# Redesigning a nanobody against a Secundilactobacillus extracellular protein

The target, an extracellular protein from Secundilactobacillus: MNKCVTGLLATSALLGTLTLMPTHVSAATWHNGTPVTLRGKYKGRPLGKERNYSRIYIRQDSAPFYNFWSPMYHGKRSLTGSAMLGIAMDASYKKIGTHTYEINGMDKMDDVNQTMRVYKRGSKIKYTWTHSFKHRAWEYKY

The starting nanobody binder, numbered sequentially: DVQLVESGGGLVQPGGSLRLSCAASESVFSDEDMAWYRQGPGEQRELVAVIRPNGATKYADSVKGRFTISRDNAKNMVYLLMSNLRPEDTAVYYCNRPFWGPWGQGTQVTVSS

Structure prediction before any mutation:
Amino acid sequence: MNKCVTGLLATSALLGTLTLMPTHVSAATWHNGTPVTLRGKYKGRPLGKERNYSRIYIRQDSAPFYNFWSPMYHGKRSLTGSAMLGIAMDASYKKIGTHTYEINGMDKMDDVNQTMRVYKRGSKIKYTWTHSFKHRAWEYKY
Amino acid sequence: DVQLVESGGGLVQPGGSLRLSCAASESVFSDEDMAWYRQGPGEQRELVAVIRPNGATKYADSVKGRFTISRDNAKNMVYLLMSNLRPEDTAVYYCNRPFWGPWGQGTQVTVSS
């Protein structure tokens, strides 16, 4: 009788006997697109004299994010500046906790694949490029 | 609030190099994106480079291959190494935490023969 071979089974911590084959379901650990519950437009609260704030747009297959500011010119406030800080394109996601998701995507302008971690509470989210939300602001759906 | 102080600007000839520094008043870099922006006379402020807490970077097309952003979290410093400078790089350069905090006064870079 056949034996599966050695082992290759190769994921890392499996020991013991054996066995077996990768009839492992290839249902992805990651799902295509972004989580439907997260989709929308979000903005942060403006801070400082030039009213720095963020916007992030979670779309079906992407999530671009921006920095906005609105300086005072001659005693008047205006919304005059913005910059795209990045984008997750060709997104995929997984849920990693009750209100927590990871969205993976490519920033094709810089050839960088990255994972954004997102925490949702009602109509607001936080997002981070690390595993920590410390010092991250809330983004409010609008 | 965290204060950011830019330094290292100056007058340089075309083709020259400068390294800009950004010092933060408090240790907040471990979770923060940091960015360099610039503003030429009569122009809107534009993004030059971003560095994320995980080290990933993004550059404006006009500076790719010539500028390098880096960070030293232990020293609360962010740097912009500028090489092969051109007259159109003349601007006040600002360091900022995107989404947070006030802008500093900036540091002037002038590229002129």
């Amino acid at each position: 009788m056949n034996k599966c071979v050695t082992g290759l089974l190769a994921t890392s911590a499996l020991l013991g006997t054996l066995t077996l084959m990768p009839t492992h379901v290839s249902a992805a650990t990651w799902h295509n697109g972004t989580p439907v519950t997260l989709r929308g437009k979000y903005k942060g609260r403006p801070l400082g004299k030039e009213r720095n704030y963020s916007r992030i747009y979670i779309r079906q297959d992407s999530a671009p994010f921006y920095n906005f500011w609105s300086p005072m010119y001659h005693g008047k406030r205006s919304l005059t500046g913005s910059a795209m800080l990045g984008i997750a394109m060709d997104a995929s996601y997984k849920k990693i906790g009750t209100h927590t998701y990871e969205i993976n995507g490519m920033d094709k302008m810089d050839d960088v694949n990255q994972t954004m971690r997102v925490y949702k509470r009602g109509s607001k989210i936080k997002y981070t490029w690390t595993h920590s939300f410390k010092h991250r602001a809330w983004e409010y759906k609008y | 609030d965290v204060q950011l102080v830019e330094s290292g600007g100056g007058l340089v000839q075309p083709g020259g190099s400068l390294r800009l520094s950004c010092a933060a008043s408090e240790s907040v870099f471990s979770d923060e994106d940091m960015a360099w922006y610039r503003q030429g006379p009569g122009e809107q402020r534009e993004l030059v480079a971003v560095i994320r807490p995980n080290g990933a970077t993004k550059y404006a097309d006009s500076v790719k291959g010539r500028f390098t952003i880096s960070r030293d979290n232990a020293k609360n410093m962010v740097y912009l190494l500028m090489s092969n400078l051109r007259p159109e790089d003349t601007a006040v350069y600002y360091c900022n935490r995107p989404f947070w905090g006030p802008w500093g006064q900036g540091t002037q870079v002038t590229v002129s023969s």

All structures and binding outcomes here are computed predictions, not measurements.

## 1. Arginine 52 to methionine

Problem: Say we change the binder's arginine 52 to methionine in the CDR2 loop. Gain, loss, or no real change in binding?

Solution: A predicted loss. Arg52 rests against target Phe65 and Trp129 and hydrogen-bonds to the backbone of target Leu85. The variant cannot be placed reliably on the target, so its contacts offer no explanation. The starting sequence remains the working design.

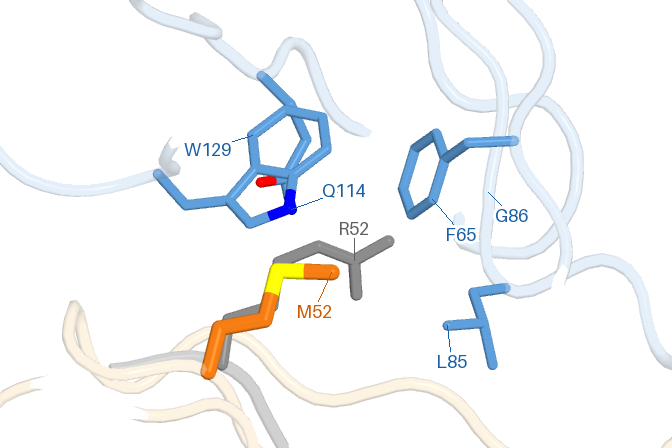
Arginine 52 to methionine near target Phe65, Leu85 and Trp129, with the old side chain gray, the new one orange and target residues blue. Throughout, dashed lines are the polar contacts of just the one model drawn; a bond that most other predictions lack is treated as absent in the text.

## 2. Glutamate 32 to isoleucine

Problem: Does changing glutamate 32 to isoleucine in the binder's CDR1 damage binding?

Solution: It doesn't; predicted binding is stable. Glu32 only grazes target His135, whereas isoleucine sits against it. Binder Arg97 gains a hydrogen bond to that histidine's backbone while binder Asp31 loses its bond to the same residue, possibly an even trade. The replacement is not kept.

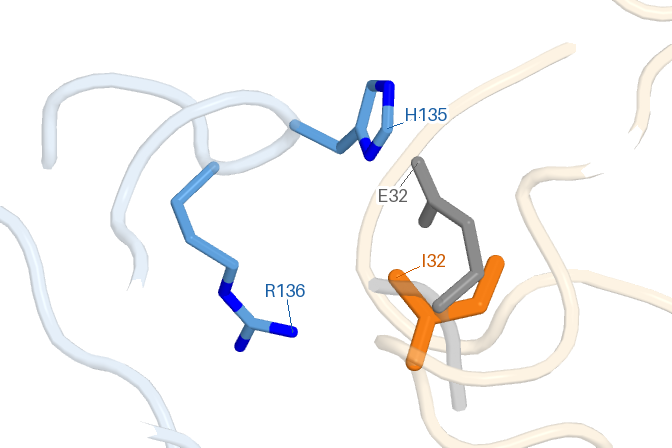
Glutamate 32 to isoleucine, beside target His135 and Arg136.

## 3. Valine 50 to aspartate

Problem: Is the variant changing CDR2 valine 50 to aspartate worse at binding than the working design?

Solution: Yes, it is predicted to be worse. Val50 lightly touches target Leu85, and the variant yields no dependable bound structure. A charge may be unwelcome beside that nonpolar side chain, but this is conjecture. Valine stays.

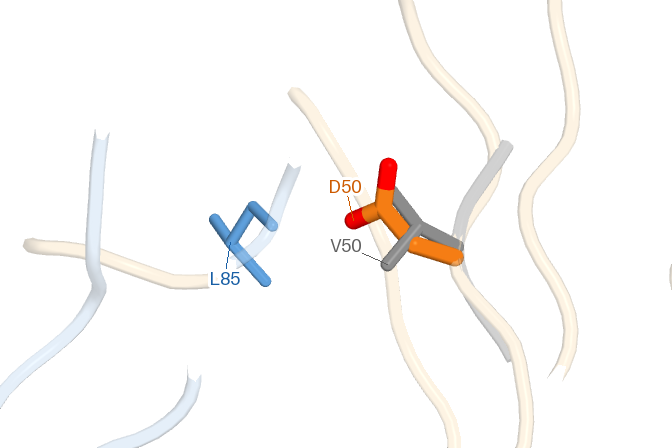
Valine 50 to aspartate, beside target Leu85.

## 4. Aspartate 33 to isoleucine

Problem: Is changing CDR1 aspartate 33 to isoleucine predicted to improve on the working design?

Solution: Yes, an improvement. Aspartate hardly reaches target Trp129 and Arg136, while isoleucine packs against Trp129, probably a better match for its aromatic face. Binder Arg52 trades its contacts with target Phe65 and Trp129 for a salt bridge to target Asp107, and binder Phe99 now reaches Trp129. Ile33 joins the working design.

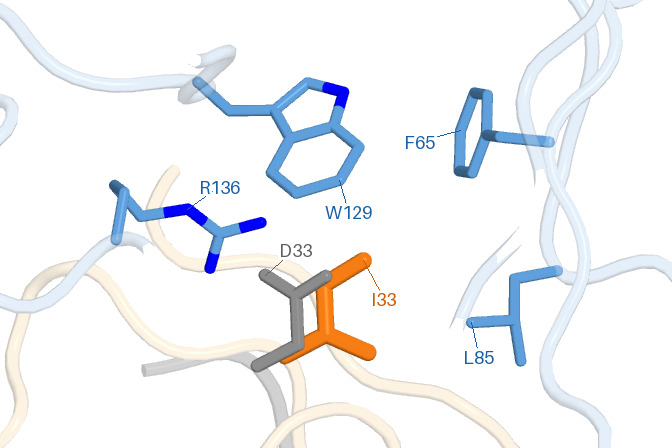
Aspartate 33 to isoleucine, with target Phe65, Leu85, Trp129 and Arg136.

## 5. Threonine 57 to tyrosine

Problem: Should we prioritize threonine 57 to tyrosine, in CDR2, when choosing binders to make?

Solution: No particular reason; predicted binding is about the same. Threonine skims target Asp110 and Val112, and the larger tyrosine skims only Asp110, apparently finding no surface for its ring. Thr57 stays.

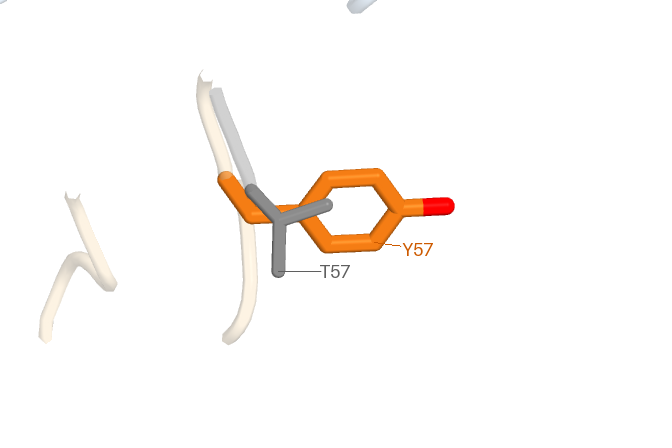
Threonine 57 to tyrosine, with no target residue near enough to draw.

## 6. Arginine 52 to methionine, alongside Ile33

Problem: With Ile33 in the binder, does arginine 52 to methionine improve binding, or is it a liability?

Solution: It greatly improves predicted binding. Arginine's salt bridge to target Asp107 and hydrogen bonds to target Gln114 and the Leu85 backbone give way to methionine packing against target Phe65 and Trp129. The backbone of binder Phe99 also gains hydrogen bonds to target Tyr53 and Asn67.

The same replacement fares worse in variant 1, and only position 33 differs. Perhaps isoleucine and methionine form a shared nonpolar patch that aspartate disrupts. Met52 is carried forward.

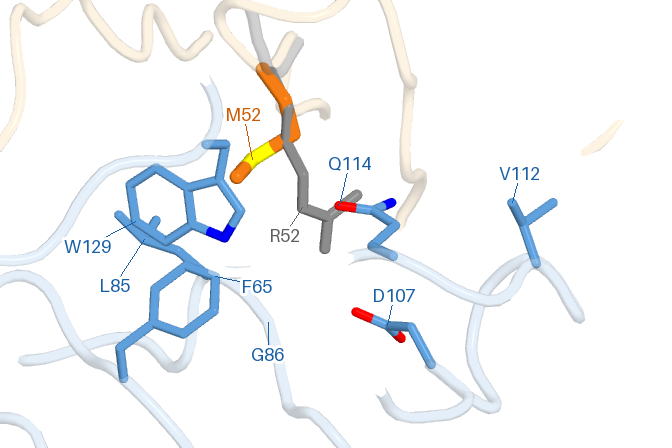
Arginine 52 to methionine, with target Phe65, Leu85, Asp107, Gln114 and Trp129.

## 7. Proline 98 to isoleucine, phenylalanine 99 to leucine

Problem: Say we change proline 98 to isoleucine and phenylalanine 99 to leucine in the binder's CDR3. Gain, loss, or no real change?

Solution: A large predicted loss. Ile98 preserves proline's packing against target Asn67 and Leu85. Leu99 touches target Ser54 and Phe65 but lacks phenylalanine's contacts with target Tyr53, Asn67 and Leu85. That may be the cost, though the two replacements cannot be separated here. Neither is kept.

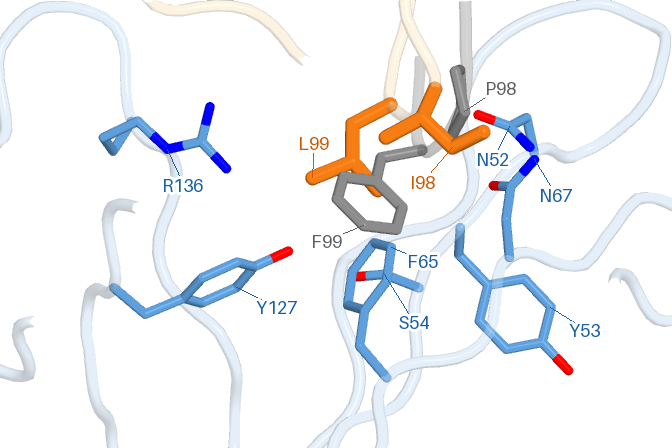
Proline 98 to isoleucine and phenylalanine 99 to leucine, near target Tyr53, Ser54, Phe65 and Asn67.

## 8. Asparagine 96 to arginine

Problem: Does changing CDR3 asparagine 96 to arginine damage binding?

Solution: It does; predicted binding suffers badly. Asparagine hydrogen-bonds to target Asn67, whereas arginine bonds to target Asn52. Binder Phe99 loses its backbone bond to target Tyr53, and binder Trp100 its packing against target Arg136, suggesting that the long side chain unsettles the loop. Asn96 stays.

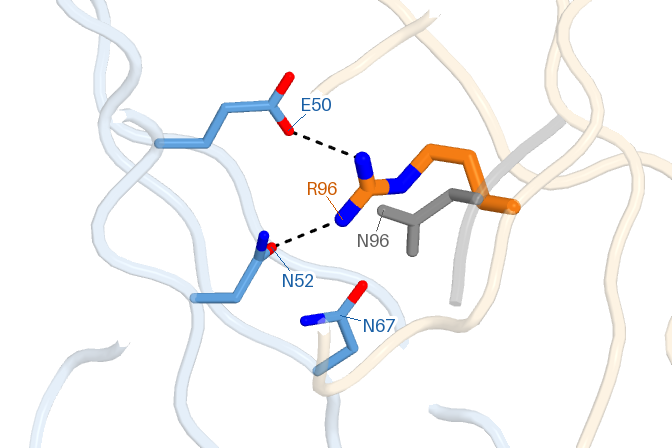
Asparagine 96 to arginine, with target Glu50, Asn52 and Asn67.

## 9. Isoleucine 33 to glycine, glycine 101 to isoleucine

Problem: Is the variant changing CDR1 isoleucine 33 to glycine and CDR3 glycine 101 to isoleucine worse than the working design?

Solution: Yes, predicted binding is far worse. Without a side chain, position 33 loses contact with target Leu85 and Trp129. Ile101 offers little in return, brushing target Asn52, as glycine does, and target Leu47. Lost packing is a plausible cause, but either replacement could contribute. Both are dropped.

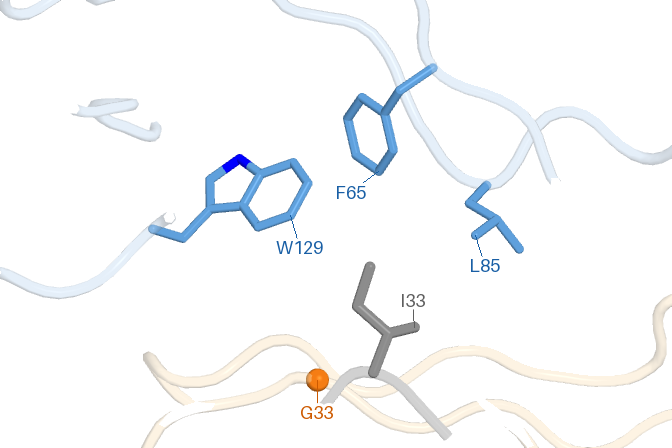
Isoleucine 33 to glycine, with target Phe65, Leu85 and Trp129.

## 10. Aspartate 31 to glycine, phenylalanine 99 to methionine

Problem: Is changing CDR1 aspartate 31 to glycine and CDR3 phenylalanine 99 to methionine predicted to be an improvement?

Solution: No, a step backward. Glycine gives up aspartate's packing against target His135. Methionine keeps target Ser54 and reaches Tyr127 and Trp129, but the backbone bonds to target Tyr53 and Asn67 disappear. Either loss could matter, and the working design is unchanged.

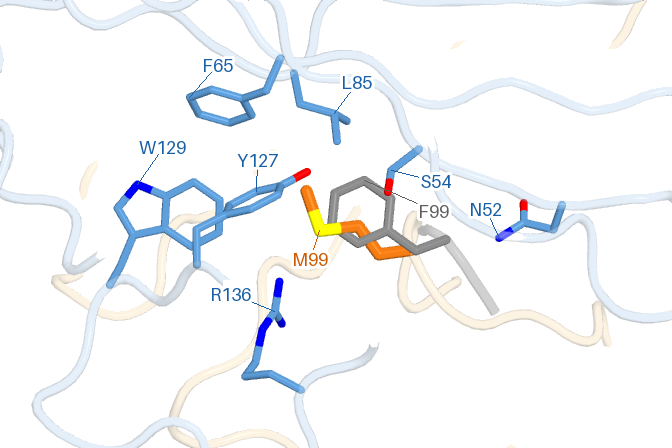
Phenylalanine 99 to methionine, near target Ser54, Leu85, Tyr127 and Trp129.

## 11. Asparagine 96 to aspartate, glycine 101 to proline

Problem: Should we prioritize asparagine 96 to aspartate together with glycine 101 to proline, both in CDR3?

Solution: No, set the pair aside; predicted binding falls. Aspartate keeps the hydrogen bond to target Asn67, and proline settles against target Leu47 and Gly48, where glycine makes little contact. However, binder Phe99 loses its backbone bond to target Tyr53. The added charge or the stiffer backbone might change how the loop sits.

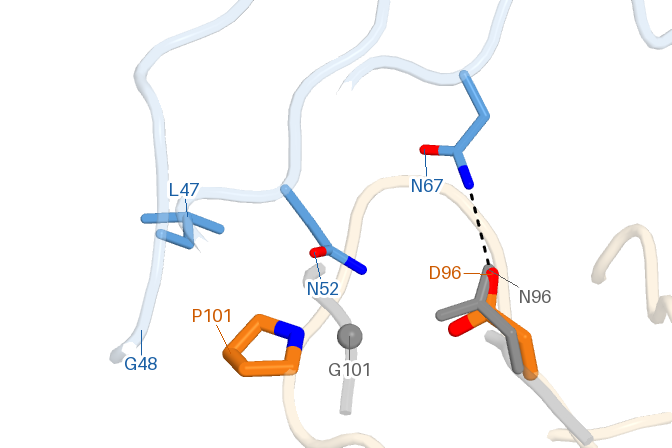
Asparagine 96 to aspartate and glycine 101 to proline, with target Leu47, Gly48, Asn52 and Asn67.

## 12. Glutamate 32 to aspartate, phenylalanine 99 to tyrosine

Problem: Does changing CDR1 glutamate 32 to aspartate and CDR3 phenylalanine 99 to tyrosine improve binding, or is it a liability?

Solution: It is a major predicted liability. The shorter acid retains the salt bridge to target Arg136. Tyrosine hydrogen-bonds to the backbone of target Ala137 but abandons target Tyr53, Asn67 and Leu85. Position 99 looks the likelier cause, though this pair cannot establish that. Neither replacement is kept.

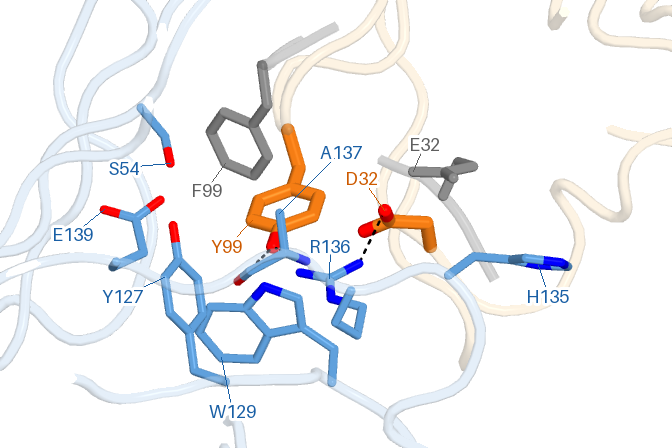
Glutamate 32 to aspartate and phenylalanine 99 to tyrosine, near target Ser54, Tyr127, Arg136 and Ala137.

## 13. Phenylalanine 99 to tyrosine

Problem: Say we change only the binder's phenylalanine 99 to tyrosine. Gain, loss, or no real change?

Solution: A large predicted loss, from one added hydroxyl. Tyrosine lies against target Phe65, Tyr127, Trp129 and Arg136, even hydrogen-bonding to Trp129, but forfeits the backbone bonds to target Tyr53 and Asn67. The hydroxyl may not fit where phenylalanine's ring sits. Phe99 stays.

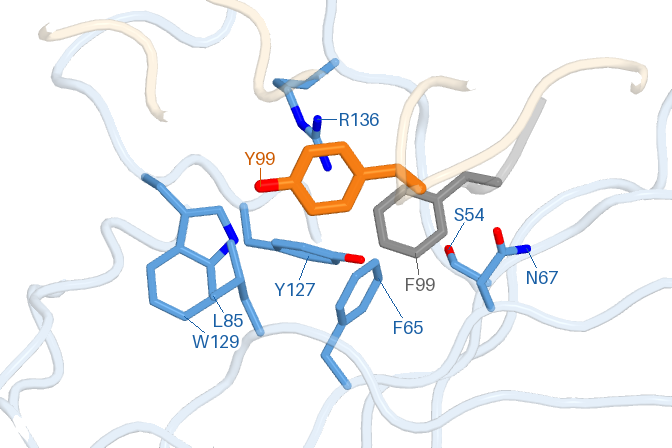
Phenylalanine 99 to tyrosine, near target Phe65, Asn67, Tyr127, Trp129 and Arg136.

## 14. Alanine 56 to serine, tryptophan 100 to tyrosine

Problem: Does changing CDR2 alanine 56 to serine and CDR3 tryptophan 100 to tyrosine damage binding?

Solution: It doesn't; predicted binding improves. Serine turns a glancing contact with target Gln114 into a hydrogen bond. Tyrosine preserves tryptophan's packing against target Leu47, Arg136 and Ala137 and adds a hydrogen bond to the Ala137 backbone. Either new hydroxyl might help, so neither takes sole credit. Both replacements enter the working design.

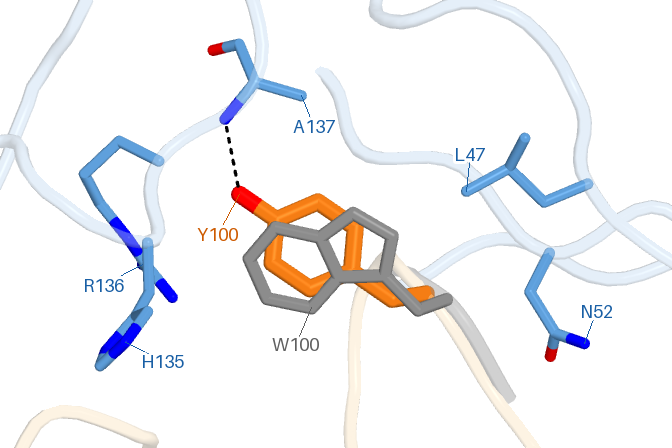
Tryptophan 100 to tyrosine, near target Leu47, Arg136 and Ala137.

## 15. Tyrosine 100 to serine

Problem: Is the variant changing binder tyrosine 100 to serine worse than the working design?

Solution: Yes, modelled binding is worse. Serine only brushes target Leu47 and Asn52, losing tyrosine's packing and its bond to target Ala137. Neighboring binder Phe99 also loses its backbone bonds. A hydroxyl apparently cannot stand in for the ring, so Tyr100 stays.

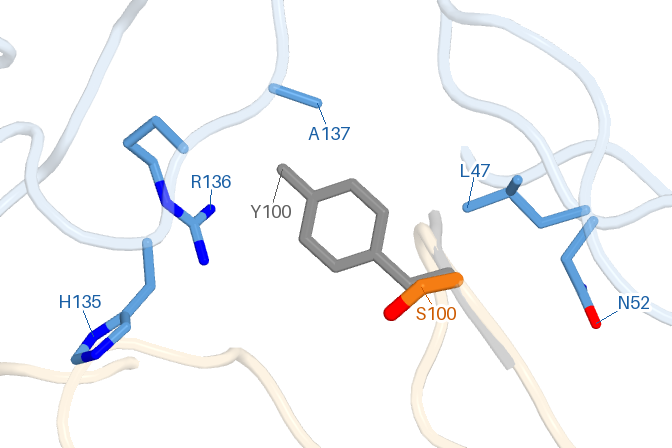
Tyrosine 100 to serine, near target Leu47, Asn52, Arg136 and Ala137.

## 16. Phenylalanine 99 to valine

Problem: Is changing binder phenylalanine 99 to valine predicted to improve on the working design?

Solution: No, a step backward. Valine packs only against target Phe65, and its backbone bonds to target Ser54 instead of Tyr53 and Asn67. The binder shifts, and its Ser56 loses the bond to target Gln114. Valine may be too small to hold the original arrangement, and it is not kept.

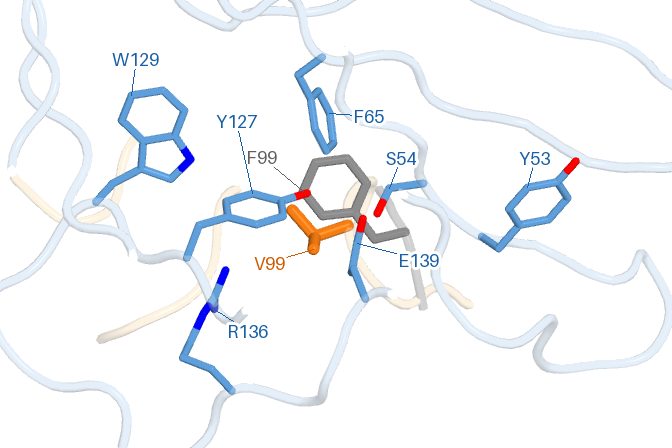
Phenylalanine 99 to valine, near target Tyr53, Ser54, Phe65 and Trp129.

## 17. Isoleucine 33 to methionine

Problem: Should we prioritize isoleucine 33 to methionine in CDR1?

Solution: No particular reason; predicted binding is essentially unchanged. Both side chains lie against target Leu85 and Trp129, suggesting that nonpolar bulk matters more here than exact shape. Ile33 stays.

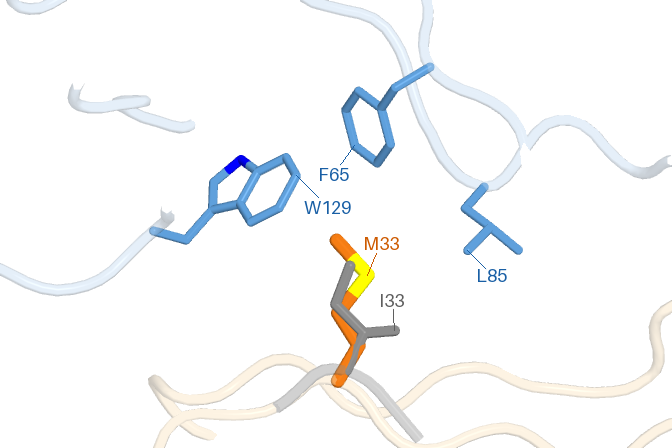
Isoleucine 33 to methionine, with target Phe65, Leu85 and Trp129.

## What this target wants from a binder

The best design carries Ile33, Met52, Ser56 and Tyr100. It is predicted to bind far better than the start, with a confidently modelled interface.

Its sequence: DVQLVESGGGLVQPGGSLRLSCAASESVFSDEIMAWYRQGPGEQRELVAVIMPNGSTKYADSVKGRFTISRDNAKNMVYLLMSNLRPEDTAVYYCNRPFYGPWGQGTQVTVSS

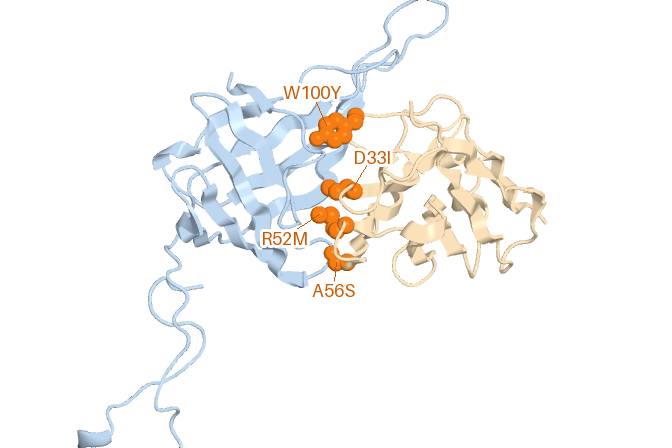
The final complex, with the target pale blue, the binder pale orange and side chains that differ from the start as orange spheres.

The predictions favor nonpolar side chains around target Leu85 and Trp129: isoleucine or methionine at binder position 33, and methionine at 52 once Ile33 is present. In CDR3 they favor asparagine at 96 for its bond to target Asn67, phenylalanine at 99 with its backbone bonded to target Tyr53 and Asn67, and an aromatic ring at 100 against target Leu47, Arg136 and Ala137. Tyr100 and Ser56 are supported as a pair over the residues they replace.

Binder Tyr37, Leu47, Pro53, Lys58 and Trp103 also support the modelled interface but are never varied. The single replacements at binder positions 32 and 57 make little difference.

The predictions argue against aspartate at binder position 50, arginine at 96, serine at 100 and, less certainly, glycine at 33. They most consistently disfavor replacing Phe99: every variant that does so fares worse, even with a side chain as similar as tyrosine.